The target is a YjgF-like protein from leotiomyceta.

Target sequence: MASQLINPSTVHPPRPTYSHIQTIQISPTSTLVTIAGQIGMEPETKTVPSTFAGQVQVALANLGRCLAAVGATPANIIKTTHFVVNLDPQDTSRAEAYLKFIGDHRPPSTLLGVAALADPNLLYEVEAMAIVHH

Starting nanobody (VHH) sequence: EVQLLESGGGEVQPGGSLRLSCAASGFTFSSYPMSWYRQAPGKQREWVSTIYPDGGTDYAESVKGRFTISRDNAKNTLYLQMSSLRAEDTAVYYCAKGKGSSPIIPKSEISWGQGTLVTVKP

Folding the sequences together gives this model.
């Protein structure tokens, strides 16, 4: 099974313990893509927005950049998991941003409220799996 | 009050070197990650490098191998040694600090210096 680890230059560098993307060819015509959790870090400034809604927008853009690095789009996603610090059921900003990002596609999705992420300034993280057909 | 005062900018030929300094005051310098940013004419301010309290460093891909960030905690001074300078390195360079000591900095919480201009002649 051919496999690659990929860290696209269009997103911030990963921490030393992981890679952003792994691809594994699972058939002659299909490649499985796994994408590490994406945070709201702007690639150019290496900063995060101060607001939850801002971090969601940037994190989803980073997920899109990871997908693009392997020839995929949000339509190729087969699973997402969303991690939200202090999840507020009345805040619609994540759902609205995600619906714009995912378009008409409705892959399985898990949403979790969490106590913390890897840094106290991080409010949102999203990971995904995708299948690329070739 | 946090104060960050950059110096060392100037004009240089392609391939040349410069050393930038940032004198810091108003906070416990040794406890904070410190960063350099730059802004070329007509472009967004972009991150260049960060040095952490433990001495670890990170660099933007465009400067890796050519720039070296360092700090002198006894003098409360941040440095950027620039070598193999190119026309695209022309920018105003800014010293920067986040409000907290976290390595992840909210954009709205950055304290900036006044900047020092680096010009790499064509």
């Amino acid at each position: 099974m051919a496999s690659q680890l990929i860290n696209p230059s269009t997103v911030h560098p990963p921490r030393p313990t992981y890679s952003h993307i792994q691809t594994i060819q699972i058939s002659p015509t299909s490649t499985l893509v796994t994408i590490a959790g994406q945070i709201g870090m702007e690639p150019e400034t290496k900063t995060v927005p101060s607001t939850f809604a801002g971090q969601v927008q940037v994190a989803l853009a980073n997920l899109g950049r990871c997908l693009a690095a392997v020839g995929a789009t949000p339509a190729n996603i087969i699973k997402t998991t969303h991690f939200v610090v202090n999840l507020d059921p009345q805040d619609t900003s994540r759902a609205e941003a995600y619906l714009k990002f995912i378009g008409d596609h409705r892959p399985p999705s898990t949403l979790l409220g969490v106590a913390a992420l890897a840094d106290p300034n991080l409010l949102y993280e999203v990971e995904a799996m995708a299948i690329v057909h070739h | 009050e946090v104060q960050l005062l950059e110096s060392g900018g100037g004009e240089v030929q392609p391939g040349g070197s410069l050393r930038l300094s940032c004198a810091a005051s108003g906070f416990t310098f040794s406890s904070y990650p410190m960063s350099w940013y730059r802004q070329a004419p007509g472009k967004q301010r972009e991150w260049v490098s960060t040095i952490y309290p433990d001495g670890g460093t990170d660099y933007a891909e465009s400067v890796k191998g050519r720039f070296t960030i360092s700090r002198d905690n006894a003098k409360n001074t941040l440095y950027l040694q620039m070598s193999s300078l190119r026309a695209e390195d022309t920018a105003v360079y800014y010293c920067a600090k986040g409000k907290g000591s976290s390595p992840i900095i909210p954009k709205s919480e950055i304290s900036w210096g006044q900047g020092t201009l680096v010009t790499v002649k064509p």

Nothing here is measured: the structures and the effects on binding are all computed predictions.

Round 1. Predicted binding verdict for P103R+P106S+I110E in the binder: much worse than the starting design, which remains the baseline. All three positions lie in CDR3 (numbering is sequential along each chain). Binder Pro106 rests against target Val48 and Asn121, while Pro103 and Ile110 only graze target Asp119 and Thr47, respectively. The variant cannot be placed reliably on the target. Removing two prolines may loosen the loop, but no single replacement can be blamed.

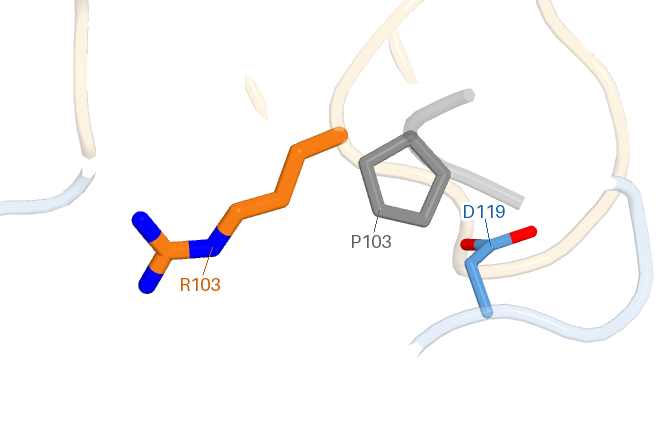
P103R near target Asp119, overlaid on the baseline pose, with the old side chain gray, the new one orange and the target blue. These views use one predicted model apiece and draw its polar contacts as dashes; some don't hold up in repeat predictions, and the text doesn't count them.

Round 2. D58L+S102D+I104V is predicted to destabilize the complex severely, so the baseline stays. In the baseline, CDR2 Asp58 forms a salt bridge with target Lys46. In CDR3, Ser102 hydrogen-bonds to target Asp119 and Asn121, and Ile104 nestles among target Met41, Val48, Asp119 and Leu122. The variant has no dependable binding geometry. Leucine cannot keep the salt bridge, and an aspartate at 102 might repel target Asp119.

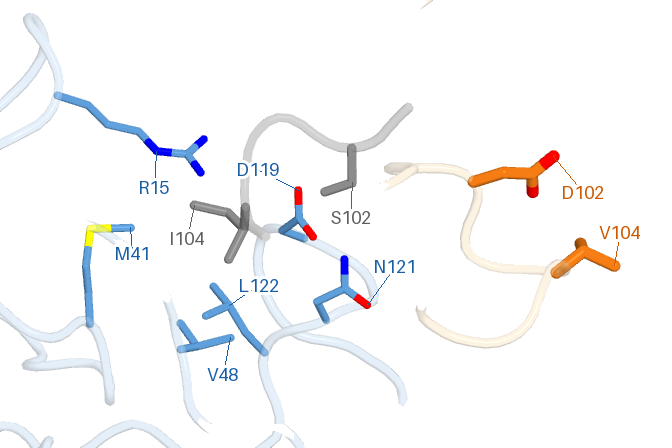
S102D+I104V overlaid on the baseline pose, with target Met41, Val48, Asp119, Asn121 and Leu122.

Round 3. In terms of predicted binding, I104Y+P106F is a large step backward from the baseline and is dropped. Binder Ile104 and Pro106 both lean on target Val48, and with aromatic rings at both positions no convincing complex emerges. Crowding is plausible, though this round cannot show which ring would cause it.

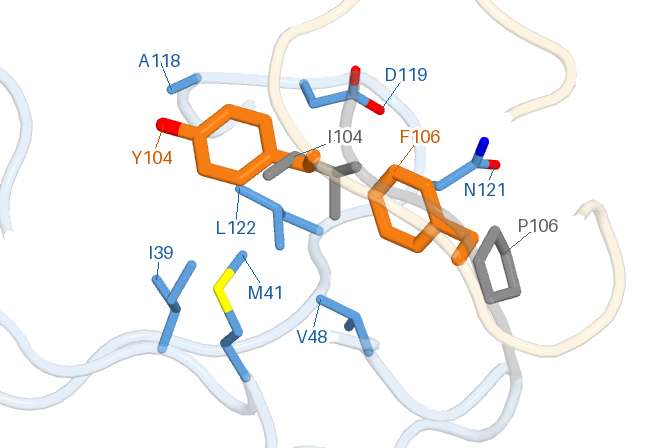
I104Y+P106F with target Ile39, Met41, Val48, Asp119, Asn121 and Leu122.

Round 4. The computed verdict on I104N+I105G is much weaker binding, and the baseline holds. Binder Ile104 fills a largely hydrophobic patch, and the backbone of Ile105 hydrogen-bonds to that of target Val48. The variant's position on the target is unresolved. Polar asparagine probably suits the patch poorly, and glycine may make the adjoining backbone too flexible.

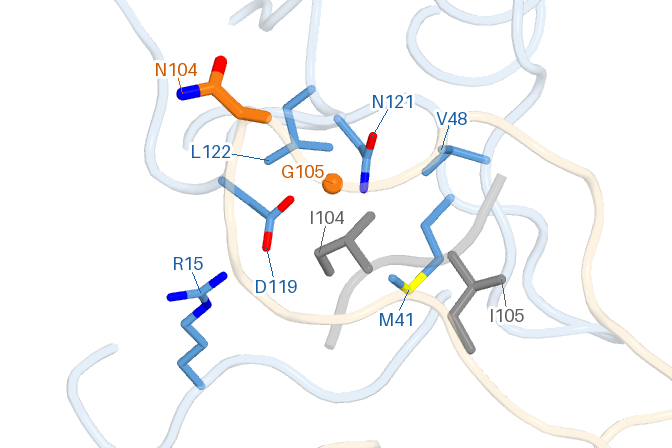
I104N+I105G superimposed on the baseline pose, beside target Met41, Val48, Asp119, Asn121 and Leu122.

Round 5. The modelled outcome of Y52L+I104K+S108T is a far less stable complex, and none of it is kept. In the baseline, CDR2 Tyr52 just brushes target Lys46, and CDR3 Ser108 hydrogen-bonds to target Ser50. No trustworthy contacts are available for the variant. One suspect is the charge of binder Lys104, introduced where isoleucine meets target Met41, Val48 and Leu122.

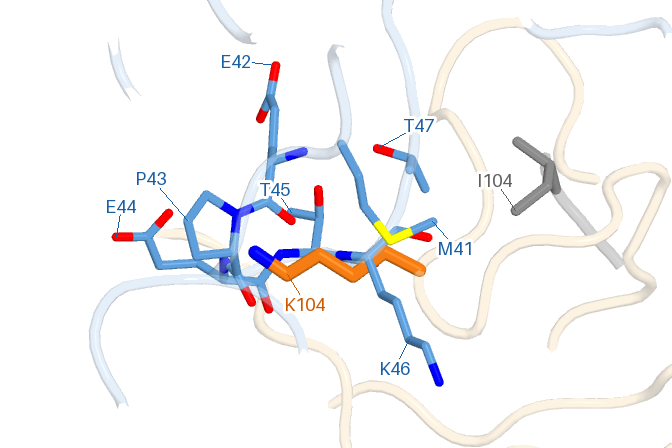
I104K overlaid on the baseline pose, with the target stretch from Met41 to Thr47.

Round 6. For predicted binding, D58N is a major step back, leaving the baseline in place. Asparagine is about the size of aspartate but is neutral, so it cannot form the salt bridge with target Lys46. This replacement alone leaves the binder without a well-defined placement, which suggests that the negative charge at 58 matters. Losing it could also account for round 2.

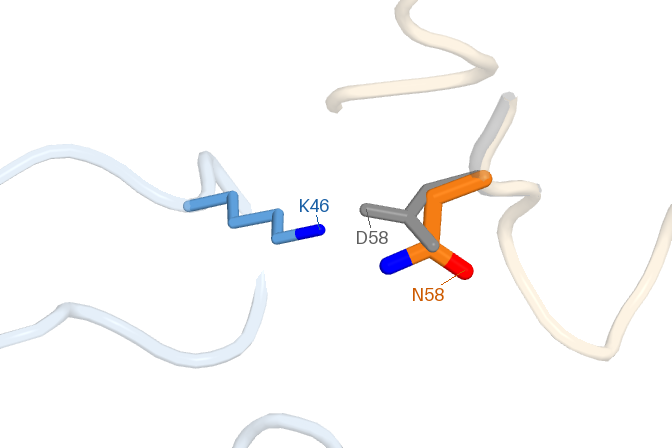
D58N superimposed on the baseline pose, next to target Lys46.

Round 7. Predicted binding verdict for D58E+K107Q: about steady, so the baseline is unchanged. Binder Glu58 keeps the salt bridge with target Lys46. In CDR3, Gln107 gives up lysine's salt bridge with target Glu42 but retains the backbone hydrogen bond to Val48. It also hydrogen-bonds to target Thr47 and lies along Thr47, Val48 and Pro49. These new contacts, or the longer acid at 58, may offset the lost charge pair.

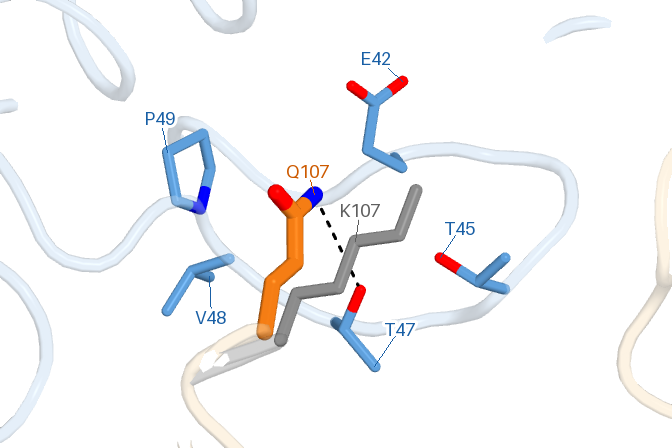
K107Q with target Glu42, Thr45, Thr47, Val48 and Pro49.

Round 8. S108E is predicted to stabilize the complex and enters the baseline. Binder Ser108 offers target Ser50 only a hydrogen bond. Glu108 still makes such a bond, and also reaches the backbone of Ser50 and packs against the residue. As this is the only replacement, the gain belongs to it, probably through the longer reach of a good hydrogen-bond acceptor.

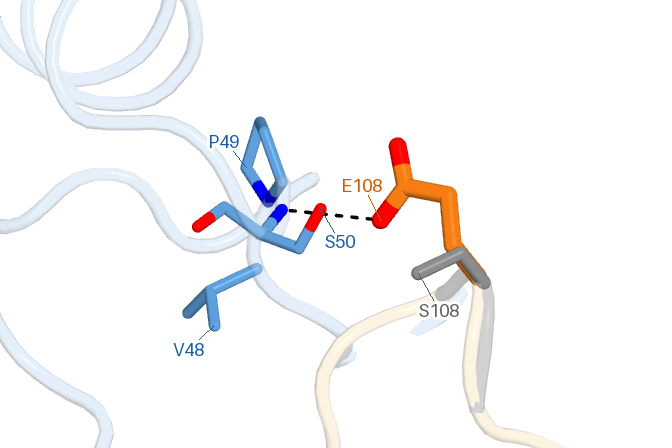
S108E with target Val48, Pro49 and Ser50.

Round 9. In terms of modelled binding, D58E+P106F improves on the baseline, and both replacements carry forward. Binder Glu58 preserves the pairing with target Lys46. Phe106 covers target Val48, Ser50 and Asn121, as proline does in the outgoing baseline, and extends to Pro49. Nearby, binder Ile105 gains contact with target Thr47, while Ser102 loses its hydrogen bond to target Asn121. Broader nonpolar contact may help, though the two replacements are not separated. Since Phe106 is tolerated here, I104Y is the likelier problem in round 3.

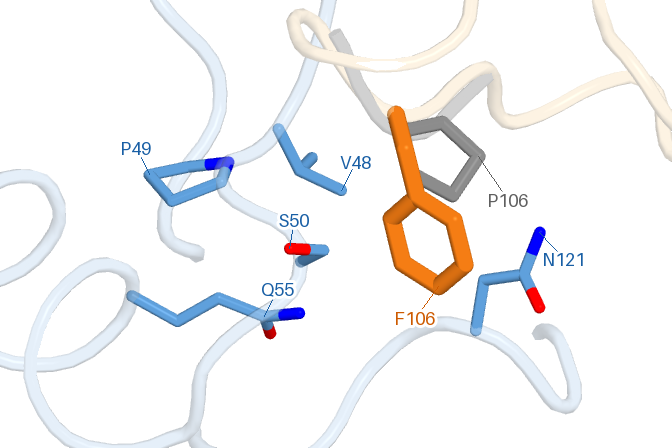
P106F with target Val48, Pro49, Ser50, Gln55 and Asn121.

Round 10. The computed binding verdict on S31D+M34I+S101P is an improvement, and the variant becomes the baseline. Binder positions 31 and 34 are in CDR1 and 101 is in CDR3. None has a lasting contact with the target before or after, so contacts do not explain the gain. An indirect effect, such as Pro101 stiffening CDR3, is possible.

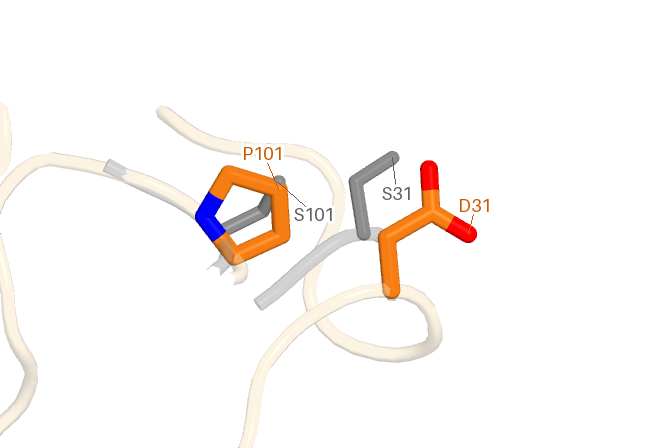
S31D+S101P in the binder, with no target residue near enough to be drawn.

Round 11. The predicted outcome of Y52F+P103L+F106R is a strongly destabilized complex, so the baseline stands. Binder Arg106 stays against target Ser50 and Asn121 and hydrogen-bonds to the latter, but loses phenylalanine's contact with Val48 and Pro49. Binder Lys107 and Glu108 also lose packing on that stretch. Leu103 adds a backbone hydrogen bond to target Asp119, and Phe52 merely skims target Arg15. The new polar bonds apparently fail to make up for the looser packing.

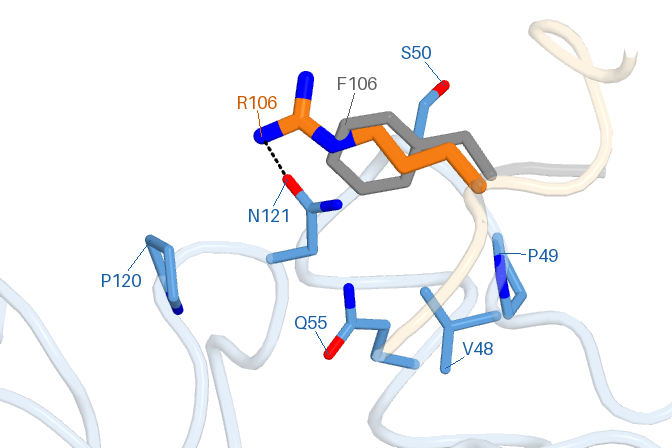
F106R with target Val48, Pro49, Ser50, Gln55, Pro120 and Asn121.

Round 12. In expected binding, P103S+I105L+K107L falls far behind the baseline and is discarded. Binder Ile105 and Lys107 both touch target Thr47 and pair with the backbone of Val48, and Lys107 forms the salt bridge with target Glu42. The variant settles into no clear binding mode. Leucine cannot supply that bridge, but round 7 tolerates its loss, so a change in loop shape from the combined replacements may matter too.

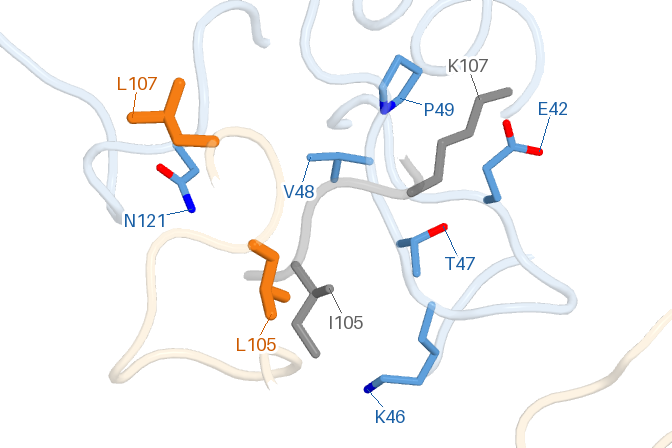
I105L+K107L overlaid on the baseline pose, with target Glu42, Thr47, Val48 and Pro49.

Round 13. Modelled binding verdict for E58D+F106W: worsened, and neither is adopted. Binder Asp58 still pairs with target Lys46. Trp106 contacts target Ser50 and Asn121 and hydrogen-bonds to the Asn121 backbone, but no longer covers Val48 and Pro49. The larger ring may fit less well, or the shorter acid may be less well placed.

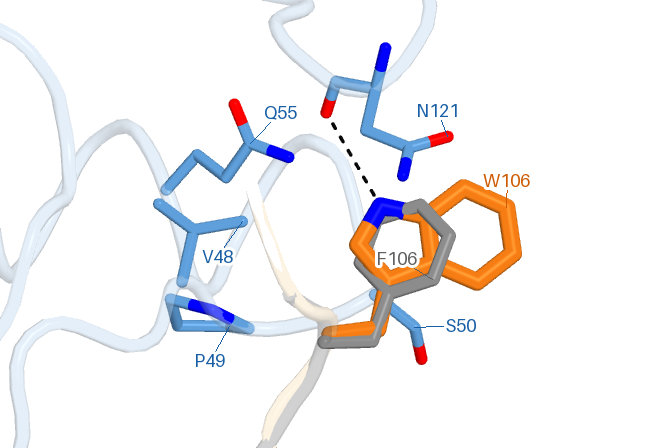
F106W with target Val48, Pro49, Ser50, Gln55 and Asn121.

Round 14. I104H+I105T greatly destabilizes the predicted complex, and the baseline is retained. Binder His104 occupies much the same patch as isoleucine, while Thr105 keeps its backbone bond to target Val48 but loses contact with Thr47. Further along, binder Lys107 loses both its salt bridge with target Glu42 and its backbone bond to Val48. New contacts elsewhere, including a hydrogen bond from binder Tyr52 to target Lys46, do not compensate. The more polar pair seems to shift how CDR3 sits.

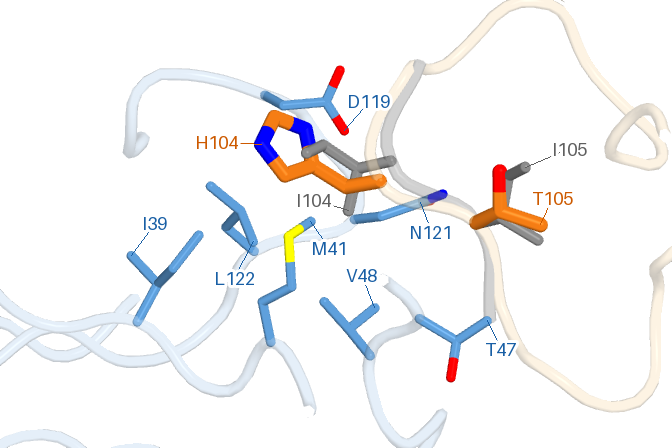
I104H+I105T with target Met41, Thr47, Val48, Asp119, Asn121 and Leu122.

Round 15. For computed binding, P103I+K107R is a large step backward, so the baseline stays. Binder Pro103 hardly meets target Asp119, whereas Lys107 lies along target Thr47, Val48 and Pro49 and pairs with Glu42. The variant has no reliable placement even though arginine keeps the charge. Its bulkier tip may fit badly, or the loop may depend on the rigidity of Pro103.

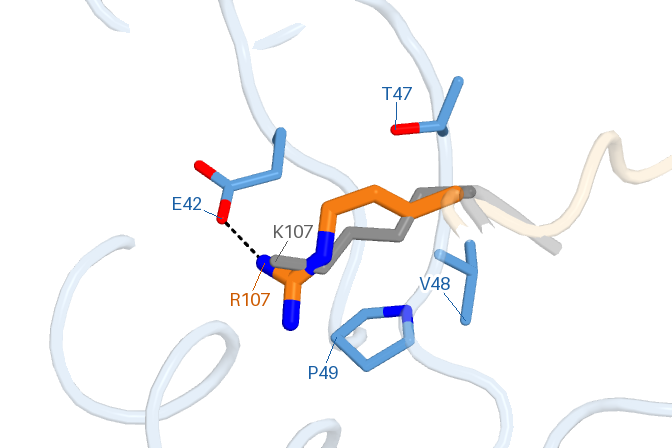
K107R superimposed on the baseline pose, with target Glu42, Thr47, Val48 and Pro49.

Round 16. Predicted binding verdict for I104V+F106V: improved, and both join the baseline. Binder Val104 keeps isoleucine's contacts and adds packing against target Met41 and a backbone hydrogen bond to Asp119. Val106 holds on to target Ser50 and Asn121 while giving up Val48 and Pro49. The smaller branched side chains may let the loop seat more closely, though neither can be credited alone. Contact from 106 to target Val48 and Pro49 is evidently dispensable here, so its loss is not a sufficient explanation for rounds 11 and 13.

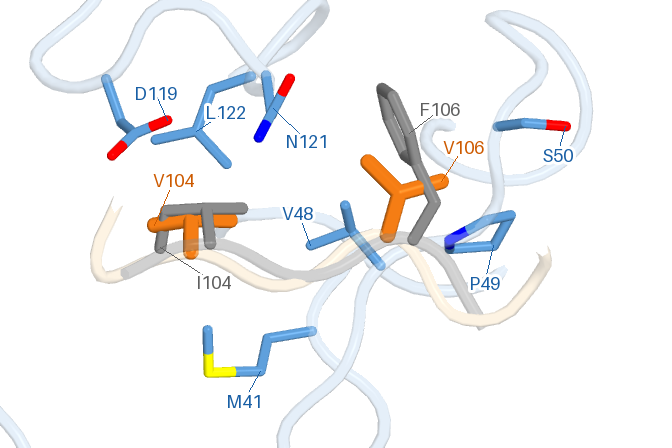
I104V+F106V with target Met41, Val48, Pro49, Ser50, Asp119, Asn121 and Leu122.

Round 17. The modelled outcome of S102N+V106Y+E108M is a much less stable complex, and the baseline is kept. In it, binder Ser102 hydrogen-bonds to target Asp119, Val106 sits against target Ser50 and Asn121, and Glu108 hydrogen-bonds to Ser50. The variant's contacts are too uncertain to read. Methionine is a poor substitute for glutamate as a hydrogen-bond acceptor, and the larger side chains at 102 and 106 may add strain.

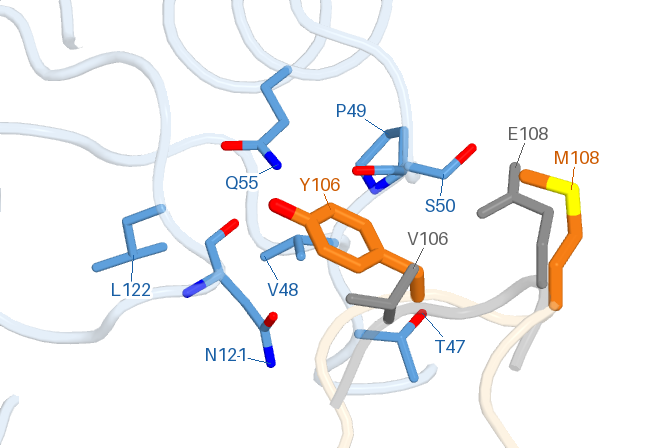
V106Y+E108M overlaid on the baseline pose, with target Val48, Pro49, Ser50 and Asn121.

The best design of the series is the round 16 variant, which differs from the start by S31D+M34I+D58E+S101P+I104V+P106V+S108E. Its predicted binding is far better than that of the start, and its interface is modelled with confidence.

Final sequence: EVQLLESGGGEVQPGGSLRLSCAASGFTFSDYPISWYRQAPGKQREWVSTIYPDGGTEYAESVKGRFTISRDNAKNTLYLQMSSLRAEDTAVYYCAKGKGPSPVIVKEEISWGQGTLVTVKP

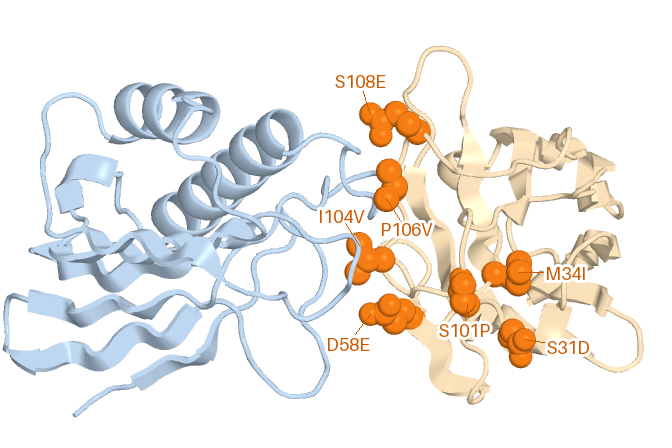
The whole final complex, with the target pale blue, the binder pale orange and the side chains that differ from the start as orange spheres.

The predictions favor a binder that grips the target's loops at Met41 to Ser50 and Asp119 to Leu122. Framework Tyr37 and Trp47, never varied here, hold target Glu44 to Lys46. Beside them, binder position 58 calls for an acid to pair with target Lys46: glutamate and aspartate both make the bridge, while neutral asparagine fares far worse.

CDR3 carries the rest. The favored designs have valine or isoleucine at 104 against target Met41, Val48 and Leu122, and a nonpolar residue at 106, with valine at both the best combination seen. Binder Ile105 and Lys107 pair with the backbone of target Val48, and Lys107 also reaches target Glu42, although glutamine is tolerated at 107 alongside Glu58. On either side, binder Ser102 hydrogen-bonds to target Asp119 and Glu108 to target Ser50. S31D+M34I+S101P helps as a group without steady target contact.

The predictions argue most directly against removing the charge at binder position 58. They also disfavor polar, charged or aromatic residues at 104, side chains with polar groups at 106, and replacement of Pro103 or Ile105, though these cautions all rest on variants with several replacements at once.